The target was the DNA-directed RNA polymerase subunit Rpo4 from Thermococci.

Target sequence: MIGRKKLEEHYITIAEAKELLERRHAEGLAENPEEPMFYEARVSLEHAERFAKLKPEQARELKEKLMGLFDWINERIAAKLVDILPEDYLDIRVIFAKEEYMPTPEEAEEIIKVS

Starting minibinder sequence: DEEEEYLEEAEEEAEEAVEERLERSEDEDDPKNRALRRLLEALRDAFQAWRALQNFPDLQDIAESLYEQSRDLIEIIAELLAQ

This is the structural model for those sequences.
Amino acid sequence: MIGRKKLEEHYITIAEAKELLERRHAEGLAENPEEPMFYEARVSLEHAERFAKLKPEQARELKEKLMGLFDWINERIAAKLVDILPEDYLDIRVIFAKEEYMPTPEEAEEIIKVS
Amino acid sequence: DEEEEYLEEAEEEAEEAVEERLERSEDEDDPKNRALRRLLEALRDAFQAWRALQNFPDLQDIAESLYEQSRDLIEIIAELLAQ
């Protein structure tokens, strides 16, 4: 009935997911140093680390900043913006193509500046 | 399993389509090609994170978030390629 308030949205950035996976991998090694069942997870994590643009702390900070910038940037949109890091208006247009609101060129510039 | 096969096939298709386009293009500075590279990098990372999360049953709410992000990126890529 009441008591669950935040179940419907949990939109994490890729950098935050990597942090979580790295923690889980380290915990698994501490318990079972020879455990091969984490191999696929470890390989995927190493690949992502080579191409991740932001550290987890930076991603969280940017996500919060973007959500505060405009009312129509919710957590889902902010996470997408952090994961892509748009550089020009075309990036903004494609990111928002299926959203209910399309930023104006001026609003898009503000998003790019924050990024 | 059915979601896993769907996402794996869709990610592979998107990756191949982008790579083929970038191989045929001679202009690395074209804004569309730059956008496609950024989108593909994000897709690869989201997909790999989602795949790794399958090993942790207690993290499935997070895995669903990355699944949705991966699907969204695949659709964005497809739409940009169609332009």

All structures and changes in binding described here were computed, and none was confirmed by measurement.

Judged against the starting design, the R51G+F56Q mutant conferred diminished predicted binding. The binder's loop residue Phe56 had rested against target Leu21, Arg24 and Phe38. Gln56 hydrogen-bonded to Arg24 and kept Phe38 but lost Leu21, and the binder shifted on the target. Position 51 made no lasting contact either way. This partly greasy patch probably suited a ring better than an amide, although glycine may also have loosened helix 2.

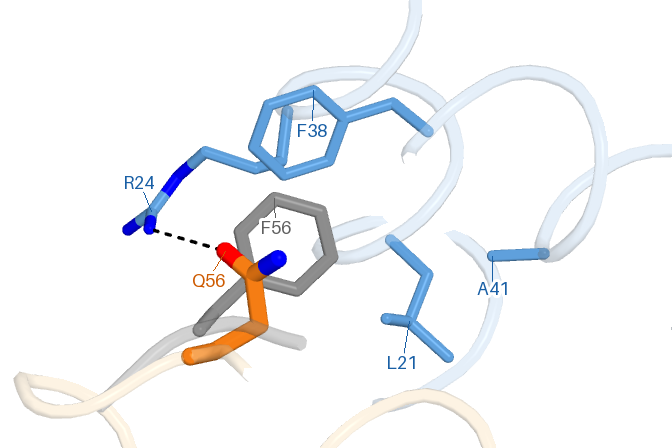
F56Q beside target Leu21, Arg24, Phe38 and Ala41, with the old side chain gray, the new one orange and target residues blue. Throughout, dashed lines are the polar contacts of just the one model drawn; a bond that most other predictions lack is treated as absent in the text.

With A49G+E75V, the binder was expected to bind worse than the starting design. In its helix 2, Ala49 had grazed target Ala17 and Leu21, and Gly49 grazed only Leu21. In helix 3, Val75 could not keep the salt bridge from Glu75 to target Lys98. Either loss, or the flexibility of glycine, could have been responsible.

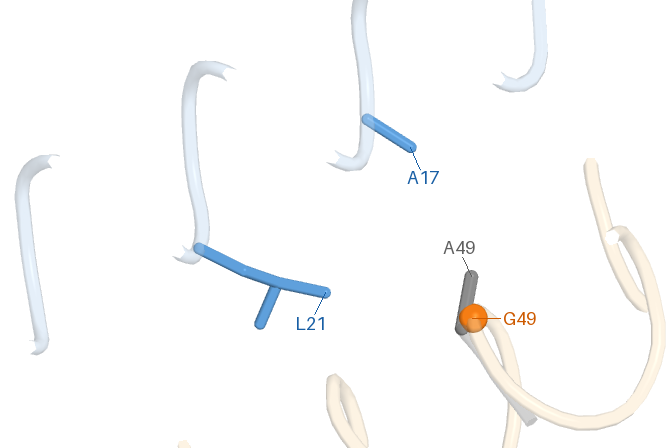
A49G beside target Ala17 and Leu21.

For R38D+L59F+E68Q, the computed verdict was strongly unfavorable. Arg38, in binder helix 2, had formed salt bridges with target Glu87 and Asp91, whereas Asp38 put a negative charge next to Glu87. The binder moved, and its Asp72 lost a salt bridge to target Lys80. Phe59 met target Arg24 as leucine had, and position 68 gave up only a faint contact, so charge reversal was the likeliest cause.

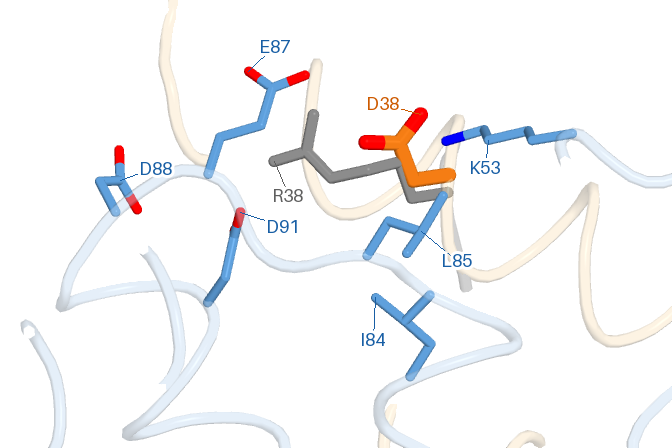
R38D beside target Glu87, Asp88 and Asp91.

The A42R+I76L+E79F mutations compromised predicted affinity. Ala42, in binder helix 2, had only brushed the target, while Arg42 lay against target Asp83 and Ile84 and hydrogen-bonded to the backbone of Phe51 and Asp83. In helix 3, Leu76 retained target Val94 and Phe79 settled onto target Ala97. These added contacts did not explain the decline, and the starting design remained the current lead.

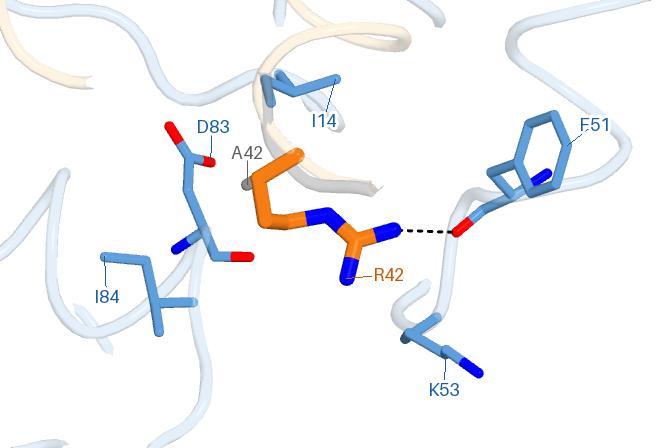
A42R beside target Phe51, Asp83 and Ile84.

Relative to the current lead, D58E+Q69R+E75D conferred improved predicted binding, and the mutant took its place. Arg69, in binder helix 3, kept the glutamine's hydrogen bond to the backbone of target Ile12, extended along Ala79 and Lys80, and added a salt bridge to Asp83. Glu58 preserved the loop's salt bridge to target Arg24, while Asp75 lost the one to target Lys98. The arginine's reach and charge plausibly helped, but it was not tested alone.

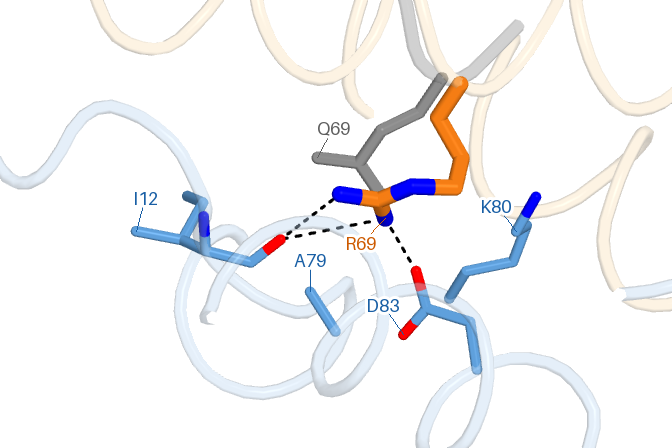
Q69R beside target Ile12, Ala79, Lys80 and Asp83.

With A42M+N55E+I62V, the binder was predicted to bind far worse. Asn55, at the end of its helix 2, had touched target Ala41; Glu55 instead sat near target Glu40, where the like charges probably repelled. Met42 added target Asp83 to the alanine's contact with Ile84, and Val62 kept target Ile12 and Leu20. Charge was the clearest suspect, though a bulkier residue at 42 had again accompanied a decline.

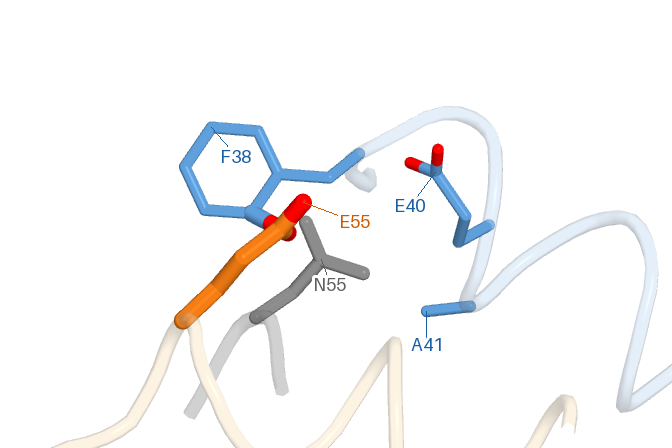
N55E beside target Phe38, Glu40 and Ala41.

The modelled verdict on R38H+L39I+L53G, all in binder helix 2, was strongly unfavorable. His38 offered hydrogen bonds to target Glu87 and Asp91 in place of the arginine's salt bridges to those residues and Asp88. Ile39 stayed on target Ile84, but Gly53 largely let go of target Leu21, and neighboring Ala52 lost that contact too. A mostly neutral histidine was probably a poor match for the acidic cluster, and glycine may have compounded the loss.

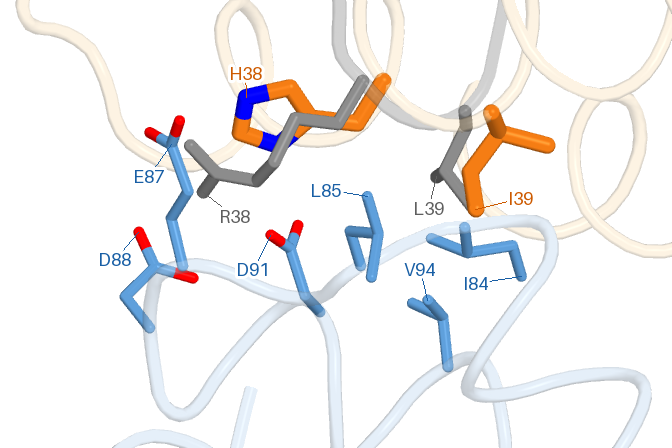
R38H and L39I beside target Ile84, Glu87, Asp88 and Asp91.

The D45G+N55Q+F56Y mutations boosted predicted affinity and were carried forward. The binder's Tyr56 kept the phenylalanine's contacts with target Leu21 and Arg24 and also covered Phe38 and Ala41, while Gln55 reached Phe38 as well as Ala41. Gly45 withdrew from target Ile14 and Phe51, and binder Arg44 came to rest on Phe51. Fuller coverage around Phe38 and removal of an acid from nonpolar surroundings were both plausible benefits.

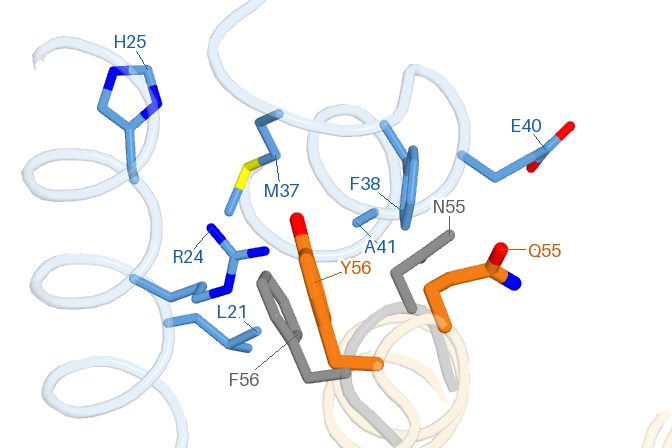
F56Y and N55Q beside target Leu21, Arg24, Phe38 and Ala41.

Against the new lead, R69N+E79Q conferred essentially no change in predicted binding and was not kept. Of the arginine's partners, Asn69 retained only target Lys80, and Gln79 lost the glutamate's salt bridge to target Lys98. Meanwhile binder Ser65 and Leu66 engaged target Ile12, and binder Glu68 hydrogen-bonded to target Tyr11. These gains may have compensated; either way, the salt bridge from Arg69 to target Asp83 appeared dispensable.

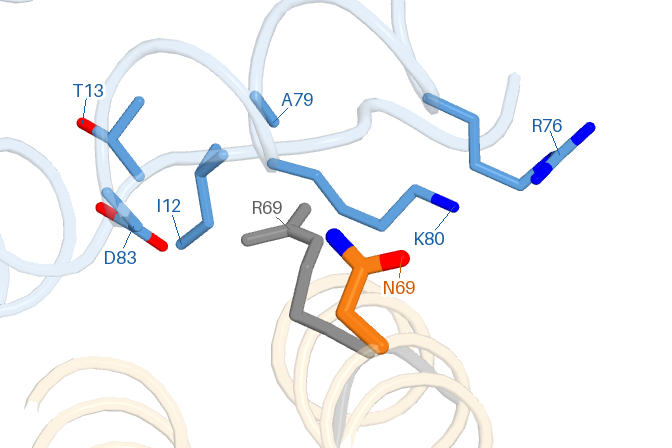
R69N beside target Ile12, Ala79, Lys80 and Asp83.

With A42D+A52L+I62T, the binder was expected to bind far worse. Asp42 exchanged the alanine's close fit against target Asp83 and Ile84 for a salt bridge to target Lys53, which binder Glu41 then lost. Leu52 added target Leu45 to the alanine's partners, Leu21, Ala41 and Ser44, and Thr62 lost target Leu20. Larger side chains at 42 and 52 may have crowded helix 2 against the target, although no single mutation could be blamed.

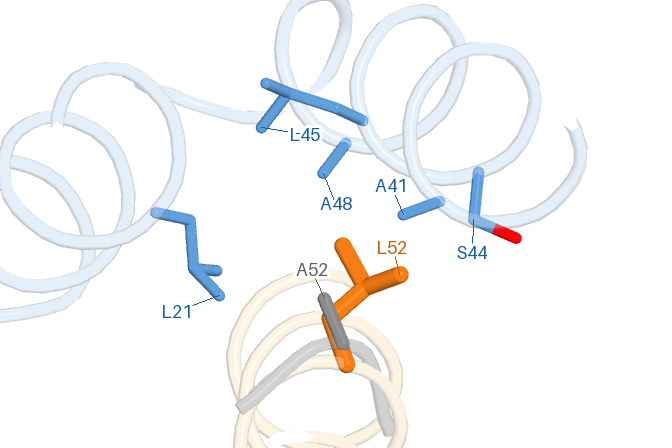
A52L beside target Leu21, Ala41, Ser44 and Leu45.

For R38E+A46Q+E64G, the computed verdict was unfavorable. The binder's Glu38 faced the like charge of target Glu87 and forfeited the arginine's salt bridges. Binder Arg34 picked up target Asp88 and Asp91, perhaps softening the loss. Gln46 kept target Ile14 and added a hydrogen bond to Asp83, while position 64 stayed clear of the target. The result again suggested that the acidic cluster favored a positive partner.

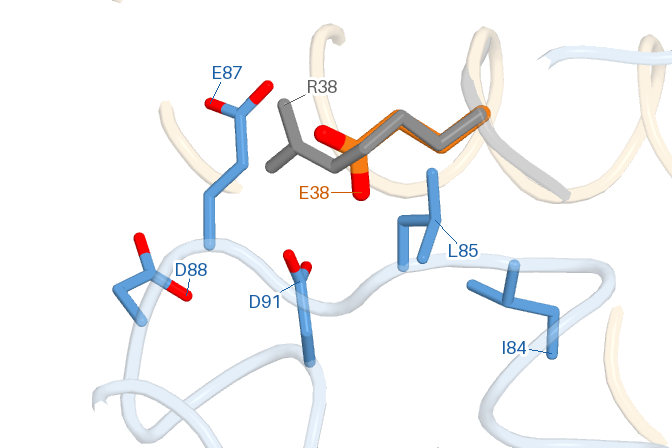
R38E beside target Glu87, Asp88 and Asp91.

The I62A+E79N mutations, both in binder helix 3, boosted predicted affinity, and this mutant became the current lead. Ala62 only skimmed target Ile12 and Leu20, which the isoleucine had pressed against, and Asn79 gave up the salt bridge to target Lys98. However, binder Ser65 gained a hydrogen bond to the backbone of target Ile12, and binder Leu66 settled on target Ile12 and Ala17. The helix may have seated better, but similar gains had appeared in unimproved mutants, so the explanation remained uncertain.

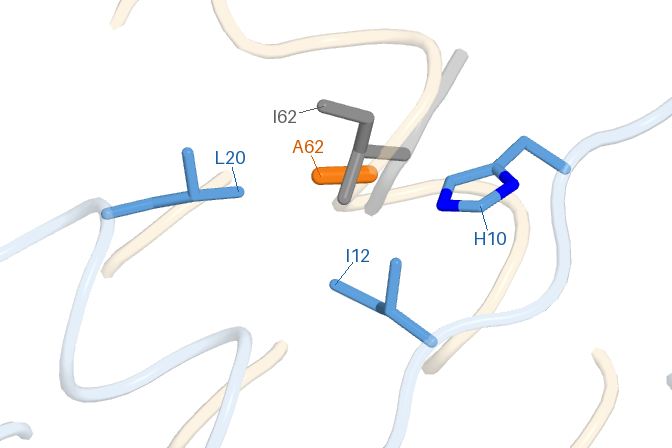
I62A beside target His10, Ile12 and Leu20.

Compared with that lead, A49V+S65Q+L66M left predicted binding about unchanged and was set aside. Val49 made firmer contact with target Ala17. Gln65 kept the serine's backbone hydrogen bond and also reached target His10 and Tyr11, and Met66 added target Ile14. Losses elsewhere, including the hydrogen bond from binder Gln48 to target Ser44, may have offset these additions.

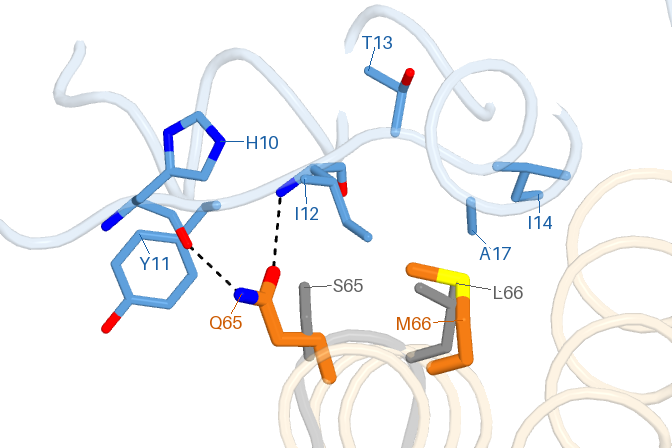
L66M and S65Q beside target His10, Tyr11, Ile12, Ile14 and Ala17.

With L53A+D72E, the binder was predicted to bind about equally well, so the current lead stood. Ala53 retreated from target Leu21, but binder Leu59 moved in against target Leu20 and Leu21, possibly filling the gap. Like the aspartate, Glu72 formed salt bridges with target Arg76 and Lys80 while lying near the like-charged Glu99. Either acid seemed to serve, and Leu53 was evidently replaceable.

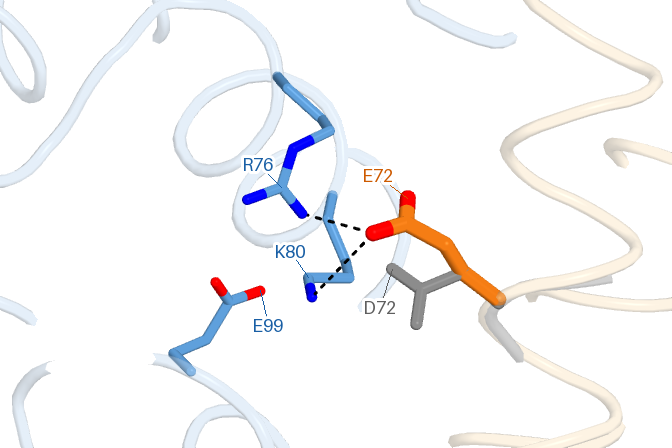
D72E beside target Arg76, Lys80 and Glu99.

The modelled verdict on Q48Y+A52G+S65Q was neutral, and the mutations were not retained. Tyr48, in binder helix 2, traded the glutamine's hydrogen bond to target Ser44 for contact with Phe51, staying against His47 and Ala48. Gly52 loosened contact with target Leu21 and Ala41, while Gln65 again reached target His10 and Tyr11. Gains and losses appeared to balance.

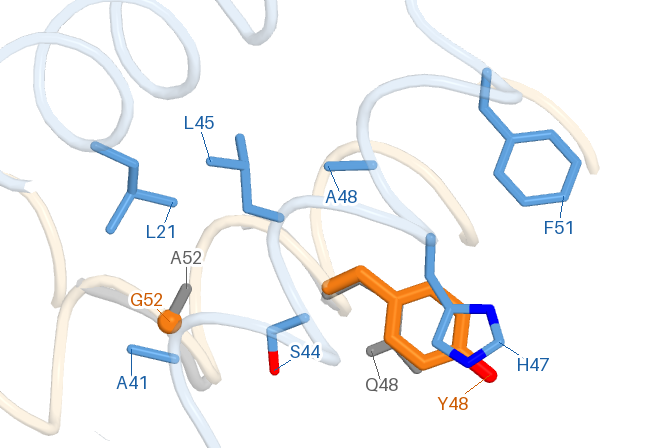
Q48Y and A52G beside target Leu21, Ala41, Ser44, His47 and Phe51.

The D30S+Q55Y+I76M mutations spared predicted affinity without improving it and were not adopted. The binder's loop position 30 had no stable contact before or after. Tyr55 added target Glu40 to the glutamine's partners, Phe38 and Ala41, and Met76 spread from target Lys80 and Val94 onto Ile84 and Ile95. Both sites seemed to have room for these side chains, but the wider contact brought no evident benefit.

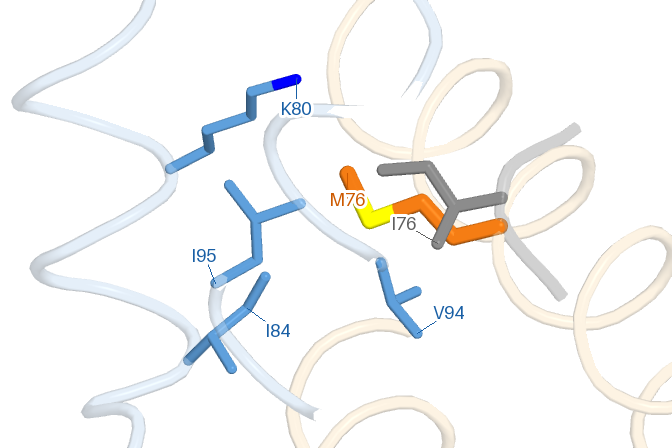
I76M beside target Lys80, Ile84, Val94 and Ile95.

The best design overall carried D45G+N55Q+F56Y+D58E+I62A+Q69R+E75D+E79N. It was predicted to bind far better than the starting design, with a confidently modelled interface.

Final sequence: DEEEEYLEEAEEEAEEAVEERLERSEDEDDPKNRALRRLLEALRGAFQAWRALQQYPELQDAAESLYERSRDLIDIIANLLAQ

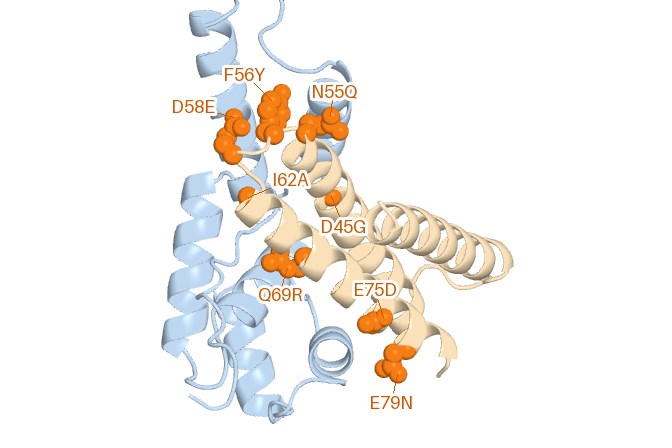
The final complex, with the target pale blue, the binder pale orange and side chains that differ from the start shown as orange spheres.

The predictions favored a binder that matched the target's charges and covered its nonpolar patches, although mutations always came in groups and individual roles were inferred. The clearest preference was for arginine at binder position 38, which faced the target's Glu87, Asp88 and Asp91 together with Arg34. An aromatic ring at 56 suited target Leu21, Arg24 and Phe38, with an uncharged neighbor at 55. Acids at 41, 58 and 72 paired with target Lys53, Arg24 and Arg76/Lys80, respectively. Nonpolar side chains at 39, 73, 76 and 80 covered target Ile84 and Val94, and Leu66 covered target Ile12 and Ala17. Polar residues at 65 and 69 held the target's Ile12 backbone.

The predictions also favored small residues at binder positions 42, 45, 52 and 62, and did not require a salt bridge to target Lys98. They argued against acids at 38 or 55, histidine at 38, loss of the ring at 56, and added bulk at 42 or 52. Larger side chains that merely touched more of the target often brought no predicted gain.